A nanobody against a helix-turn-helix transcriptional regulator from Bacilli

The site on this helix-turn-helix transcriptional regulator from Bacilli posed a mixed chemical problem. Aliphatic and aromatic side chains lay among acidic and basic ones, spread over short helices and loops with exposed backbone. A binder had to cover the nonpolar surface without stranding the polar groups around it. All structures and changes in binding described here came from computation, and none was measured.

Target sequence: MSNSLGERVRQKRLSLNLTVQELAQKADVSASYIYAIESGQRGSRIEKLSKIAKALETSLPDIWPYDA

Starting nanobody: DVQLVESGGGLVQAGGSLRLSCAASGFTFSKYYMYWGRQAPGKGREWVSGINPDGDPLAYASSVKGRFTISRDNAKNTLYLQMNNLKPEDTALYYCVKIALTAYDETSYGPLRLYWGQGTQVTVSS

Predicted structure:
Amino acid sequence: MSNSLGERVRQKRLSLNLTVQELAQKADVSASYIYAIESGQRGSRIEKLSKIAKALETSLPDIWPYDA
Amino acid sequence: DVQLVESGGGLVQAGGSLRLSCAASGFTFSKYYMYWGRQAPGKGREWVSGINPDGDPLAYASSVKGRFTISRDNAKNTLYLQMNNLKPEDTALYYCVKIALTAYDETSYGPLRLYWGQGTQVTVSS
Repeated sequence: MSNSLGERVRQKRLSLNLTVQELAQKADVSASYIYAIESGQRGSRIEKLSKIAKALETSLPDIWPYDA
Repeated sequence: DVQLVESGGGLVQAGGSLRLSCAASGFTFSKYYMYWGRQAPGKGREWVSGINPDGDPLAYASSVKGRFTISRDNAKNTLYLQMNNLKPEDTALYYCVKIALTAYDETSYGPLRLYWGQGTQVTVSS
């Protein structure tokens, strides 16, 4: 729960002092999409998640938990 | 079988340049996001940069911005990392990395599966 994709997105967004609306604009996705991802209500397409990761100035594997 | 084979590492003096290559096989290379990661001695893994299927670079680690350039050649199934103005801090084992899903797949709510190459060593002397 605490290390979920949505929580990592939220924590990264907050560390950059961005609102959901600001992240959505920077990533070229809707604010409702960011809200849904951060709350764990939906998965994300890799394409959109990569745009979000870029807007958060990080890599996709930093925000999506993985097995090594 | 997915295979990722890195090459082009070596010993270089600070300020020098190297070009790393990663030969990919066993999957449709042009459909996947690709990444370079690295691991310095005694440190955890660090993501260097990624690249989308169309060849557009993604975020670079702040420590390499302006010095490293990621690229790909989809006709040759090869990922590249051009490293300029190398510093001793760039000394690391460099890994070519593929995620298991295509750019258009969705998360399956489980962990992201990664495929790692064996790595190529870059050593930068001062």

Residues are numbered sequentially along each chain, without an antibody numbering scheme. In the starting model, the binder's CDR3 ran along target residues S44 to E47 and W64 to D67, making several backbone hydrogen bonds. CDR1 covered target I46, E47, S50 and P61, CDR2 reached K54, E57 and T58, and the binder's framework W47 lay against target S59, P61 and Y66. Every mutation was in the nanobody, and each candidate was compared with the parent sequence, meaning the best design up to that point.

The first candidate, I99->F in CDR3, left predicted affinity about where it was. The isoleucine had only grazed target I46 and L60, whereas the phenyl ring rested against L60 and P61. Binder Y109 also picked up contact and a hydrogen bond with target R42, while binder W47 lost touch with target S59. The larger side chain seemed to fit without offering a net advantage, and I99 stayed.

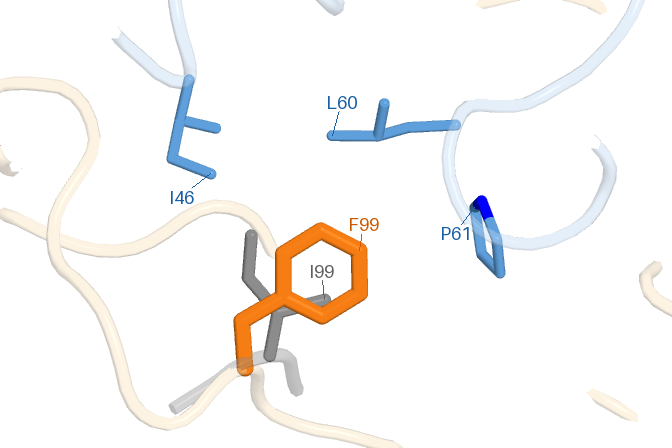
I99->F near target I46, L60 and P61, with the old side chain in gray, the new one in orange and the target's residues in blue. Throughout, dashed lines are the polar contacts of just the one model drawn; some don't hold up in repeat predictions, and the text doesn't count them.

With S108->G in CDR3, predicted binding was essentially unchanged. The serine had brushed target W64, the glycine made no lasting contact, and binder W47 again slipped away from target S59. The serine side chain apparently contributed little, and the mutation was not adopted.

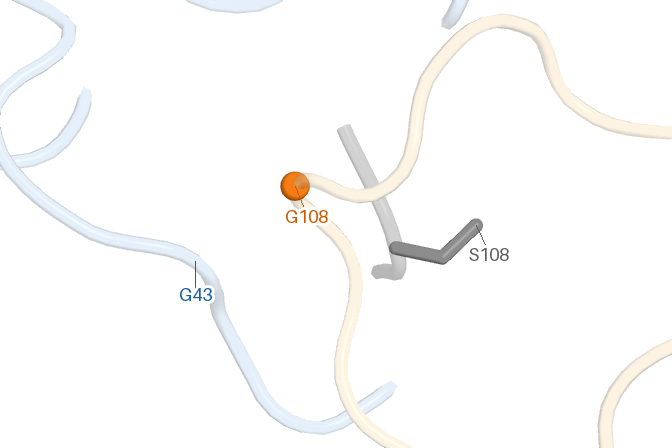
S108->G beside target G43.

T107->S, one position earlier, scored level with the parent sequence. Like threonine, serine paired its backbone with that of target S44, made a further hydrogen bond to the S44 backbone and touched W64. Some close contact with S44 disappeared, and binder Y109 gained a hydrogen bond to the backbone of target G40. The threonine methyl group therefore looked dispensable, though removing it brought no reason to change the parent.

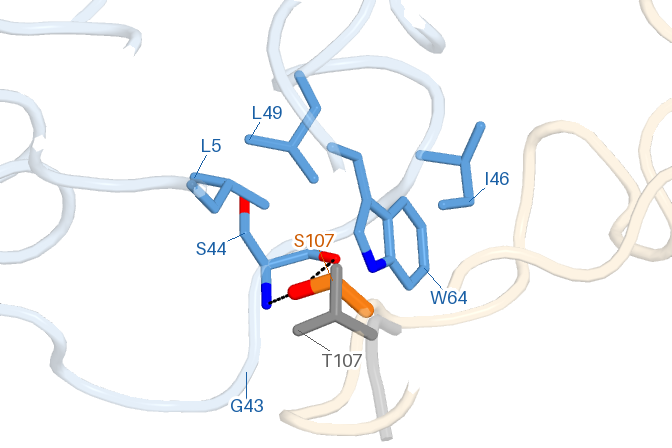
T107->S among target G43, S44, I46 and W64.

L112->M in CDR3 made no appreciable difference to the modelled interaction. Leucine had lain against target W64 and Y66, with a backbone hydrogen bond to P65. Methionine preserved all of this, reached P61 and added a backbone bond to D67, while binder Y109 met target R42. The extra contacts did not translate into a gain, so L112 remained. Either nonpolar side chain appeared to suit this aromatic patch.

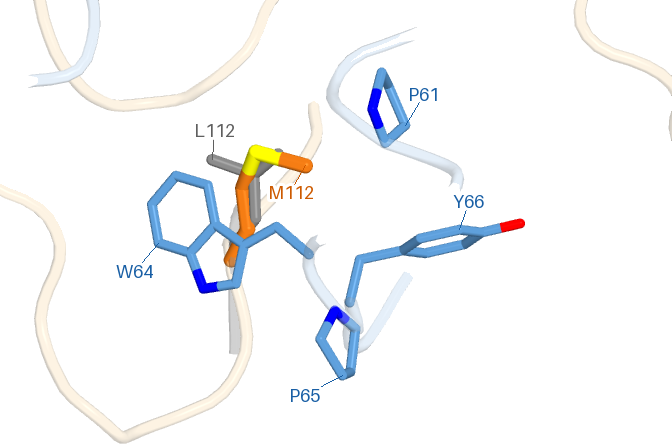
L112->M against target P61, W64, P65 and Y66.

Predicted affinity also held steady for Y109->F in CDR3. The tyrosine had no persistent partner on the target, and the phenylalanine only skimmed R42. The hydroxyl group seemed to be doing little in this pose, and the parent was left as it was.

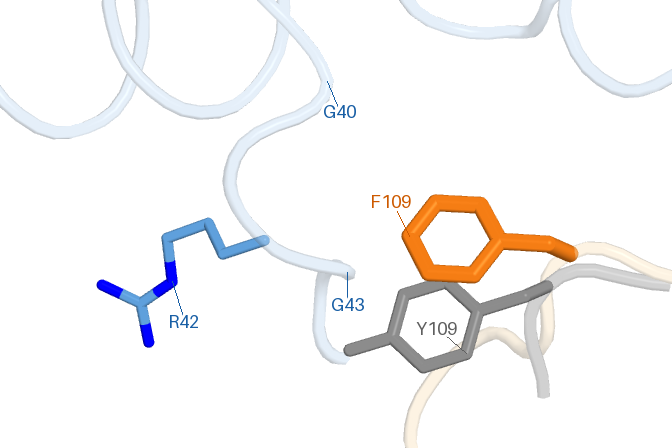
Y109->F near target G40, R42 and G43.

The next candidate carried P111->R in CDR3, and predicted affinity rose. Proline had simply rested against target Y66 and D67. Arginine lay along P65 and Y66, hydrogen bonded to the Y66 backbone and formed a salt bridge with D67. Its long aliphatic stem and positive tip were a plausible match for a stretch in which rings sit next to a carboxylate. This candidate became the parent sequence.

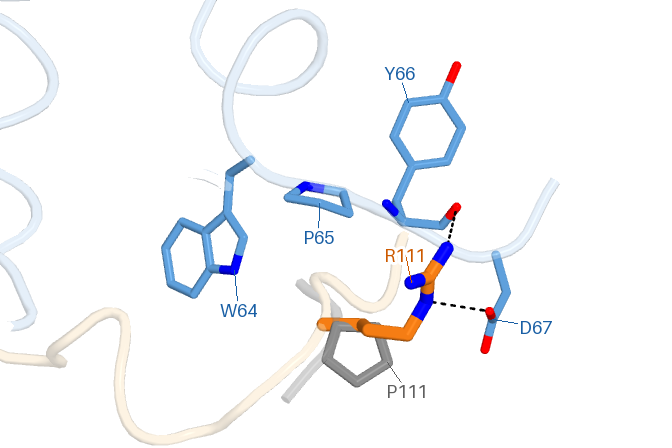
P111->R alongside target W64, P65, Y66 and D67.

Two CDR3 mutations, Y104->N and T107->V, came together in a candidate that scored below the new parent. Y104 had made only glancing contact with target R45, while T107 had hydrogen bonded to the S44 backbone and touched S44 and W64. The mutant could not be placed reliably on the target, so there were no new contacts to interpret. Valine lacks the threonine hydroxyl, but this pair alone could not show which mutation was responsible. Both were discarded.

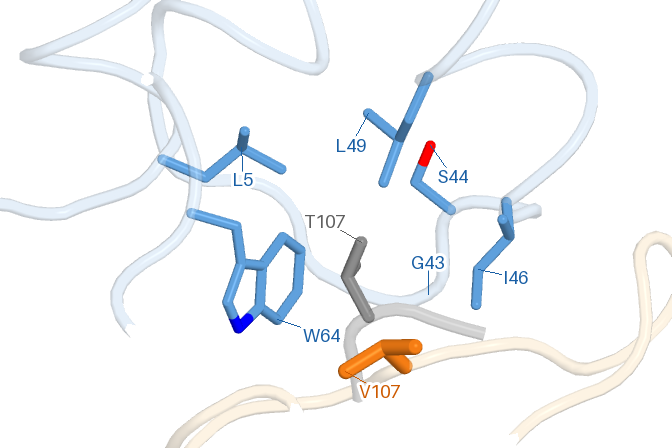
T107->V, one of the pair, near target G43, S44, I46 and W64.

For Y33->W in CDR1, predicted binding was stronger. In the parent, the tyrosine touched target I46, S50 and L60. The tryptophan kept I46 and S50 and exchanged L60 for E47, concentrating its contacts on one helix. The broader indole ring may have covered that helical face more fully. W33 joined R111 in the parent sequence.

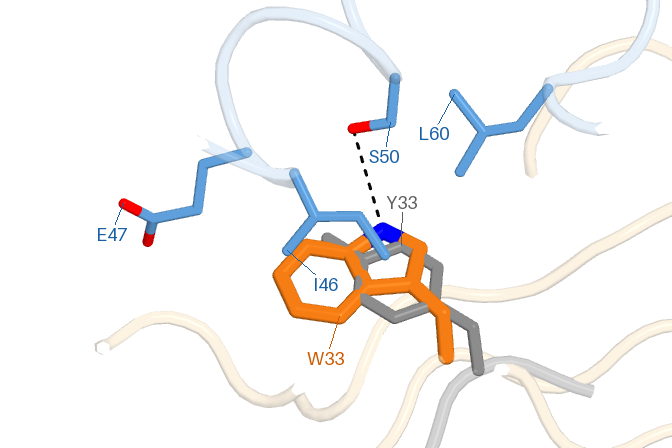
Y33->W facing target I46, E47, S50 and L60.

Combining L58->Y in CDR2 with D105->N in CDR3 made the modelled interaction much weaker. L58 had sat against target S50, and D105 had lightly touched S44, R45 and I46. No dependable binding arrangement emerged for the mutant. Added bulk beside the helix and loss of a negative charge near R45 were both possible causes, which this candidate could not separate. Neither mutation was kept.

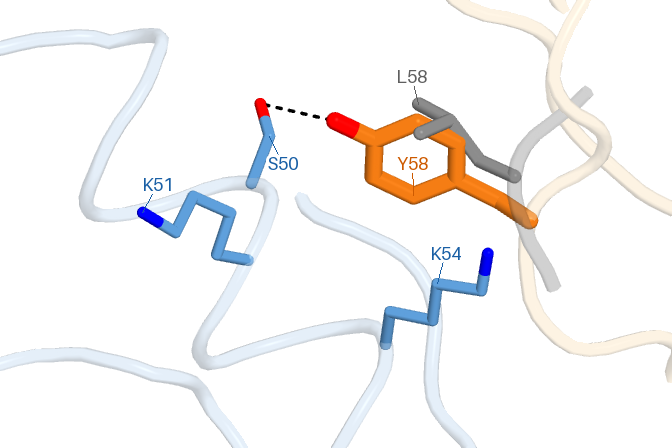
L58->Y, one of the pair, beside target S50, K51 and K54.

With Y35->F in CDR1, predicted affinity fell sharply. In the parent, the tyrosine lay against target S59, L60 and P61 and hydrogen bonded to the L60 backbone. The phenylalanine variant gave no trustworthy model of the complex. Since the two residues differ only by a hydroxyl, that hydrogen bond was probably an important anchor, satisfying a backbone group that a bare ring would cover without a partner. Y35 was retained.

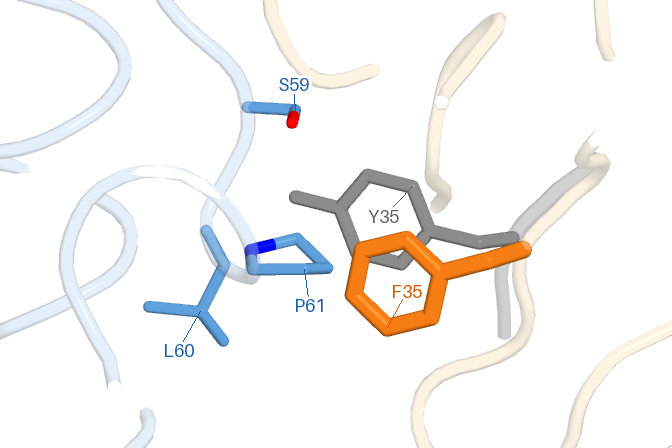
Y35->F next to target S59, L60 and P61.

E106->D in CDR3 scored about the same as the parent sequence. Glutamate had contacted target G43, and the shorter aspartate contacted R45 instead. Both kept a negative charge near a basic loop, and its exact reach did not seem to matter. The parent kept E106.

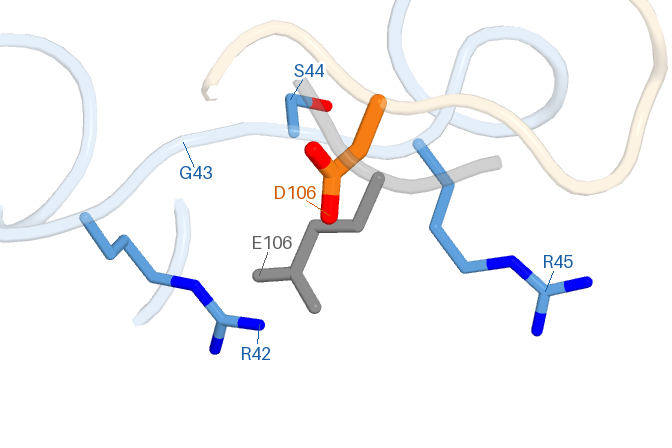
E106->D by target R42, G43, S44 and R45.

Predicted binding was weaker after A59->L in CDR2. Alanine had touched target E57, and leucine reached both E57 and T58, with binder L112 gaining a backbone bond to target D67. However, binder P57 lost its backbone hydrogen bond to target K54, binder Y35 lost contact with target L60, and binder W47 lost target Y66. The bigger side chain may have nudged this side of the nanobody out of place, costing more than it added. The mutation was dropped.

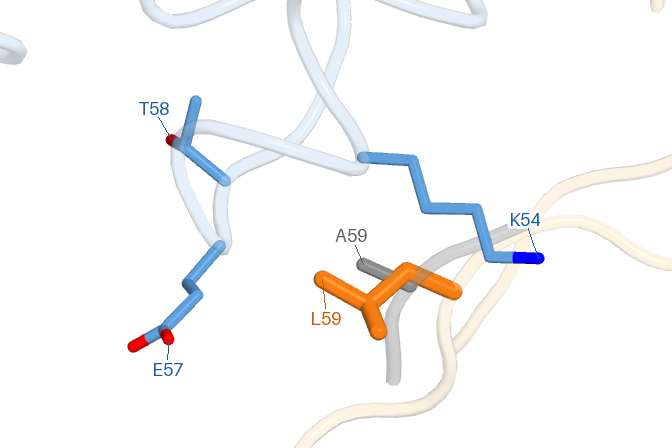
A59->L near target K54, E57 and T58.

L58->Y was then tried alone, and it scored far below the parent sequence. Tyrosine still touched target S50, as leucine had, but the hydrogen bond from binder P57 to target K54 was lost, along with contact between binder Y35 and target S59. As at position 59, extra bulk in CDR2 appeared to disturb neighbouring interactions. This mutation was enough to account for the earlier loss with D105->N, whose own effect remained unknown. L58 stayed.

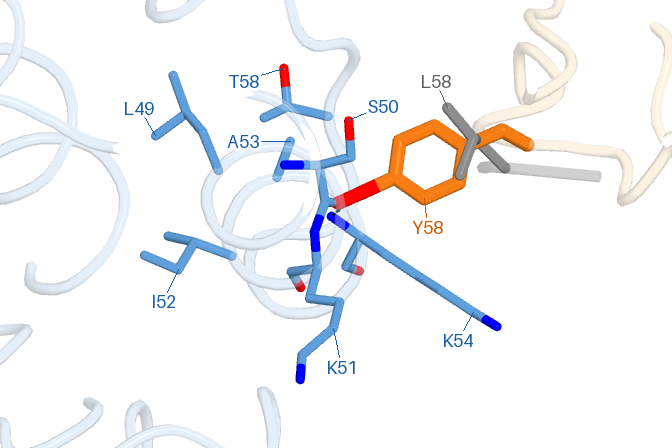
L58->Y beside the target stretch from L49 to K54, and T58.

L101->I in CDR3 left the modelled interaction about as strong as before. Leucine had contacted target W64 in this parent, and isoleucine contacted both I46 and W64. Elsewhere, binder Y109 reached target L5 and binder L112 bonded to the backbone of target D67, while binder W47 lost target Y66. The nonpolar patch seemed to accept either isomer, and the parent was unchanged.

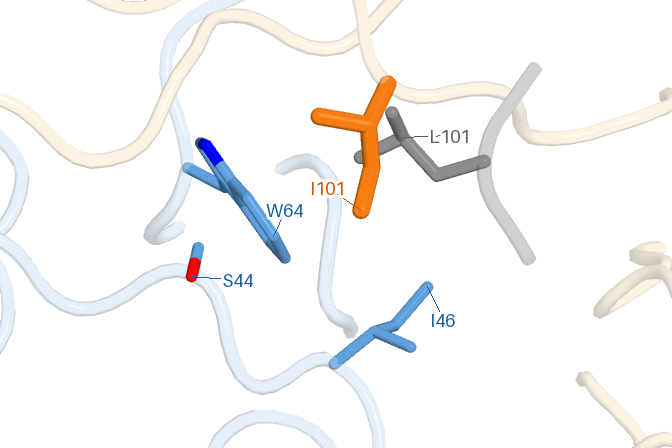
L101->I near target S44, I46 and W64, with the old binder laid onto the new pose.

When the candidate carried L114->Y in CDR3, predicted affinity fell a long way. The leucine had rested against target Y66, and with tyrosine the position of the nanobody became too uncertain to assign contacts. A longer, rigid ring with a polar tip may not have fitted where the leucine did, although the model could not confirm this. The mutation was rejected.

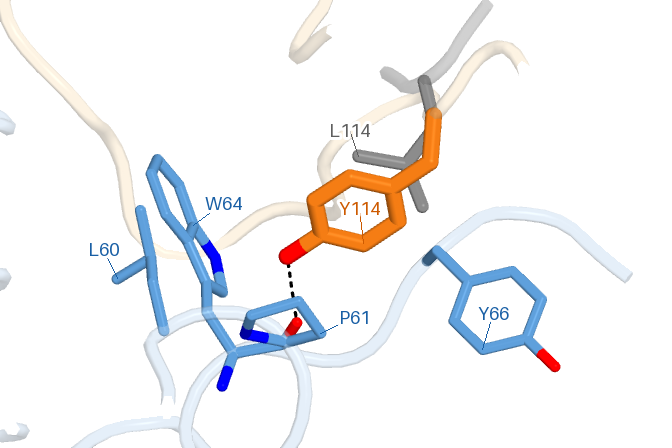
L114->Y among target L60, P61, W64 and Y66.

T107->V on its own gave weaker predicted binding. Threonine in this parent and valine in the mutant both paired with the backbone of target S44 and touched W64, so the contacts did not explain the loss. Serine had been tolerated here in an earlier parent, which suggested that a hydroxyl suited this polar loop better than a methyl group. Valine might also have caused the earlier decline alongside Y104->N. T107 was kept.

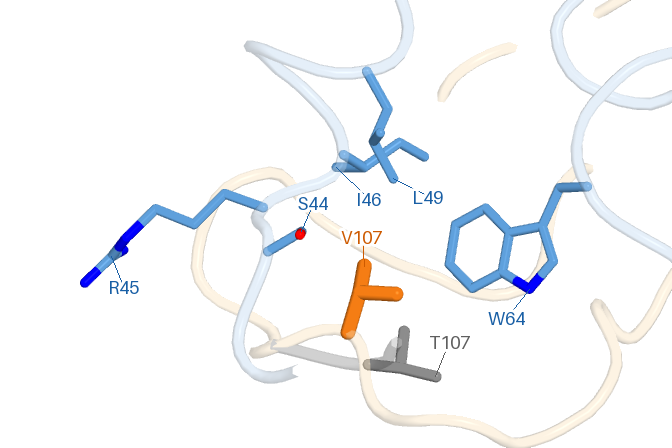
T107->V near target S44, R45, I46 and W64.

Pairing Y104->N with S108->T in CDR3 made the modelled interaction much stronger. Y104 had hydrogen bonded through its backbone to target R45, which the asparagine only brushed. S108 had grazed target R42, whereas the threonine paired its backbone with S44 and lay against W64. The loop appeared to have shifted, with position 108 taking over contacts previously made by 107. Threonine's branched side chain could have favored that arrangement, but neither mutation was tested alone, so the gain belonged to the pair. Both entered the parent sequence.

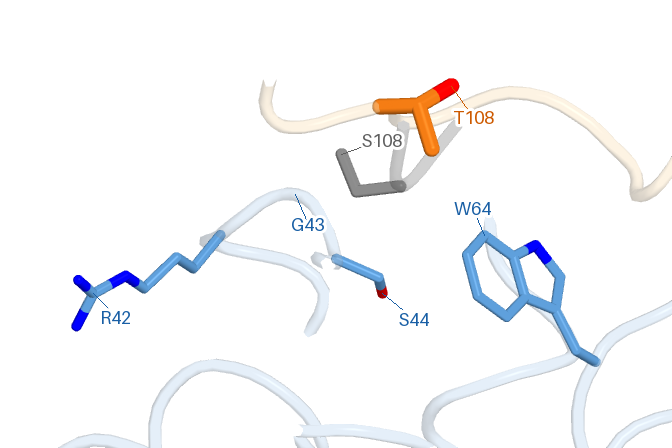
S108->T, one of the pair, near target R42, G43, S44 and W64.

A candidate with T102->P and E106->Y, both in CDR3, scored far below that parent. T102 had lightly touched target I46, and the proline just reached W64. E106 had skimmed target S44 and R45, while the tyrosine settled against G43. Binder W33 lost a hydrogen bond to target S50, binder I99 lost target I46, and binder Y109 lost target R42. Proline could have constrained the loop, and tyrosine removed a negative charge near two target arginines, but their effects could not be separated. Neither was carried forward.

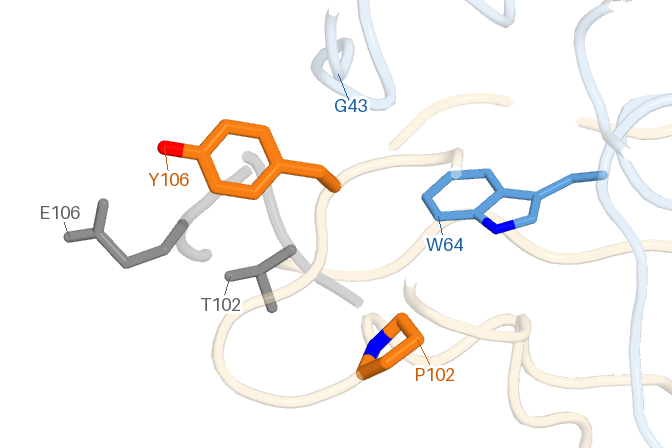
E106->Y and T102->P near target G43 and W64, with the old binder laid onto the new pose.

The best design overall therefore carried Y33->W, Y104->N, S108->T and P111->R. Its predicted binding was much stronger than that of the starting nanobody, although confidence in the modelled interface was only moderate.

Final sequence: DVQLVESGGGLVQAGGSLRLSCAASGFTFSKYWMYWGRQAPGKGREWVSGINPDGDPLAYASSVKGRFTISRDNAKNTLYLQMNNLKPEDTALYYCVKIALTANDETTYGRLRLYWGQGTQVTVSS

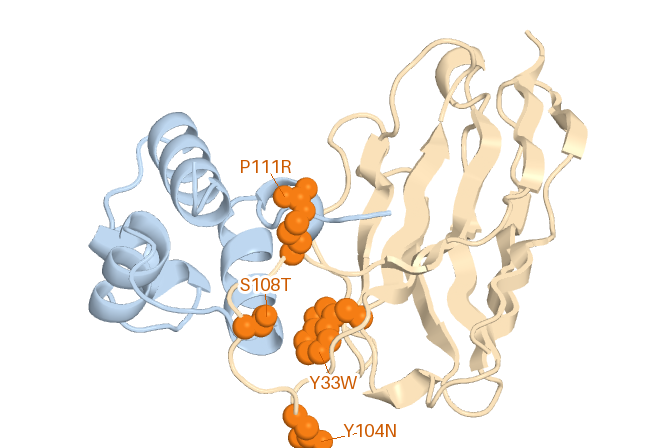
The whole final complex, with the target in pale blue, the binder in pale orange and the side chains that differ from the start as orange spheres.

Taken together, the predictions favored a binder that covered the target's nonpolar patches while satisfying the backbone and charged groups beside them. In CDR1, that meant a broad tryptophan at 33 over target I46, E47 and S50, and a tyrosine at 35 whose hydroxyl could reach the L60 backbone. In CDR3, they favored arginine at 111 for target Y66 and D67, a small hydroxyl-bearing residue at 107, and N104 together with T108, the latter lying against target S44 and W64. Nonpolar side chains at 99, 101 and 112 covered the region around target I46, W64 and Y66 with some latitude in shape, while leucine was preferred to tyrosine at 114.

The predictions argued against enlarging L58 or A59, where both mutations cost the CDR2 hydrogen bond to target K54. They also disfavored phenylalanine at 35, valine at 107, and proline at 102 combined with tyrosine at 106. Extra contacts at a mutated position were not enough to raise predicted affinity, and preserving the neighbouring interactions appeared to matter at least as much.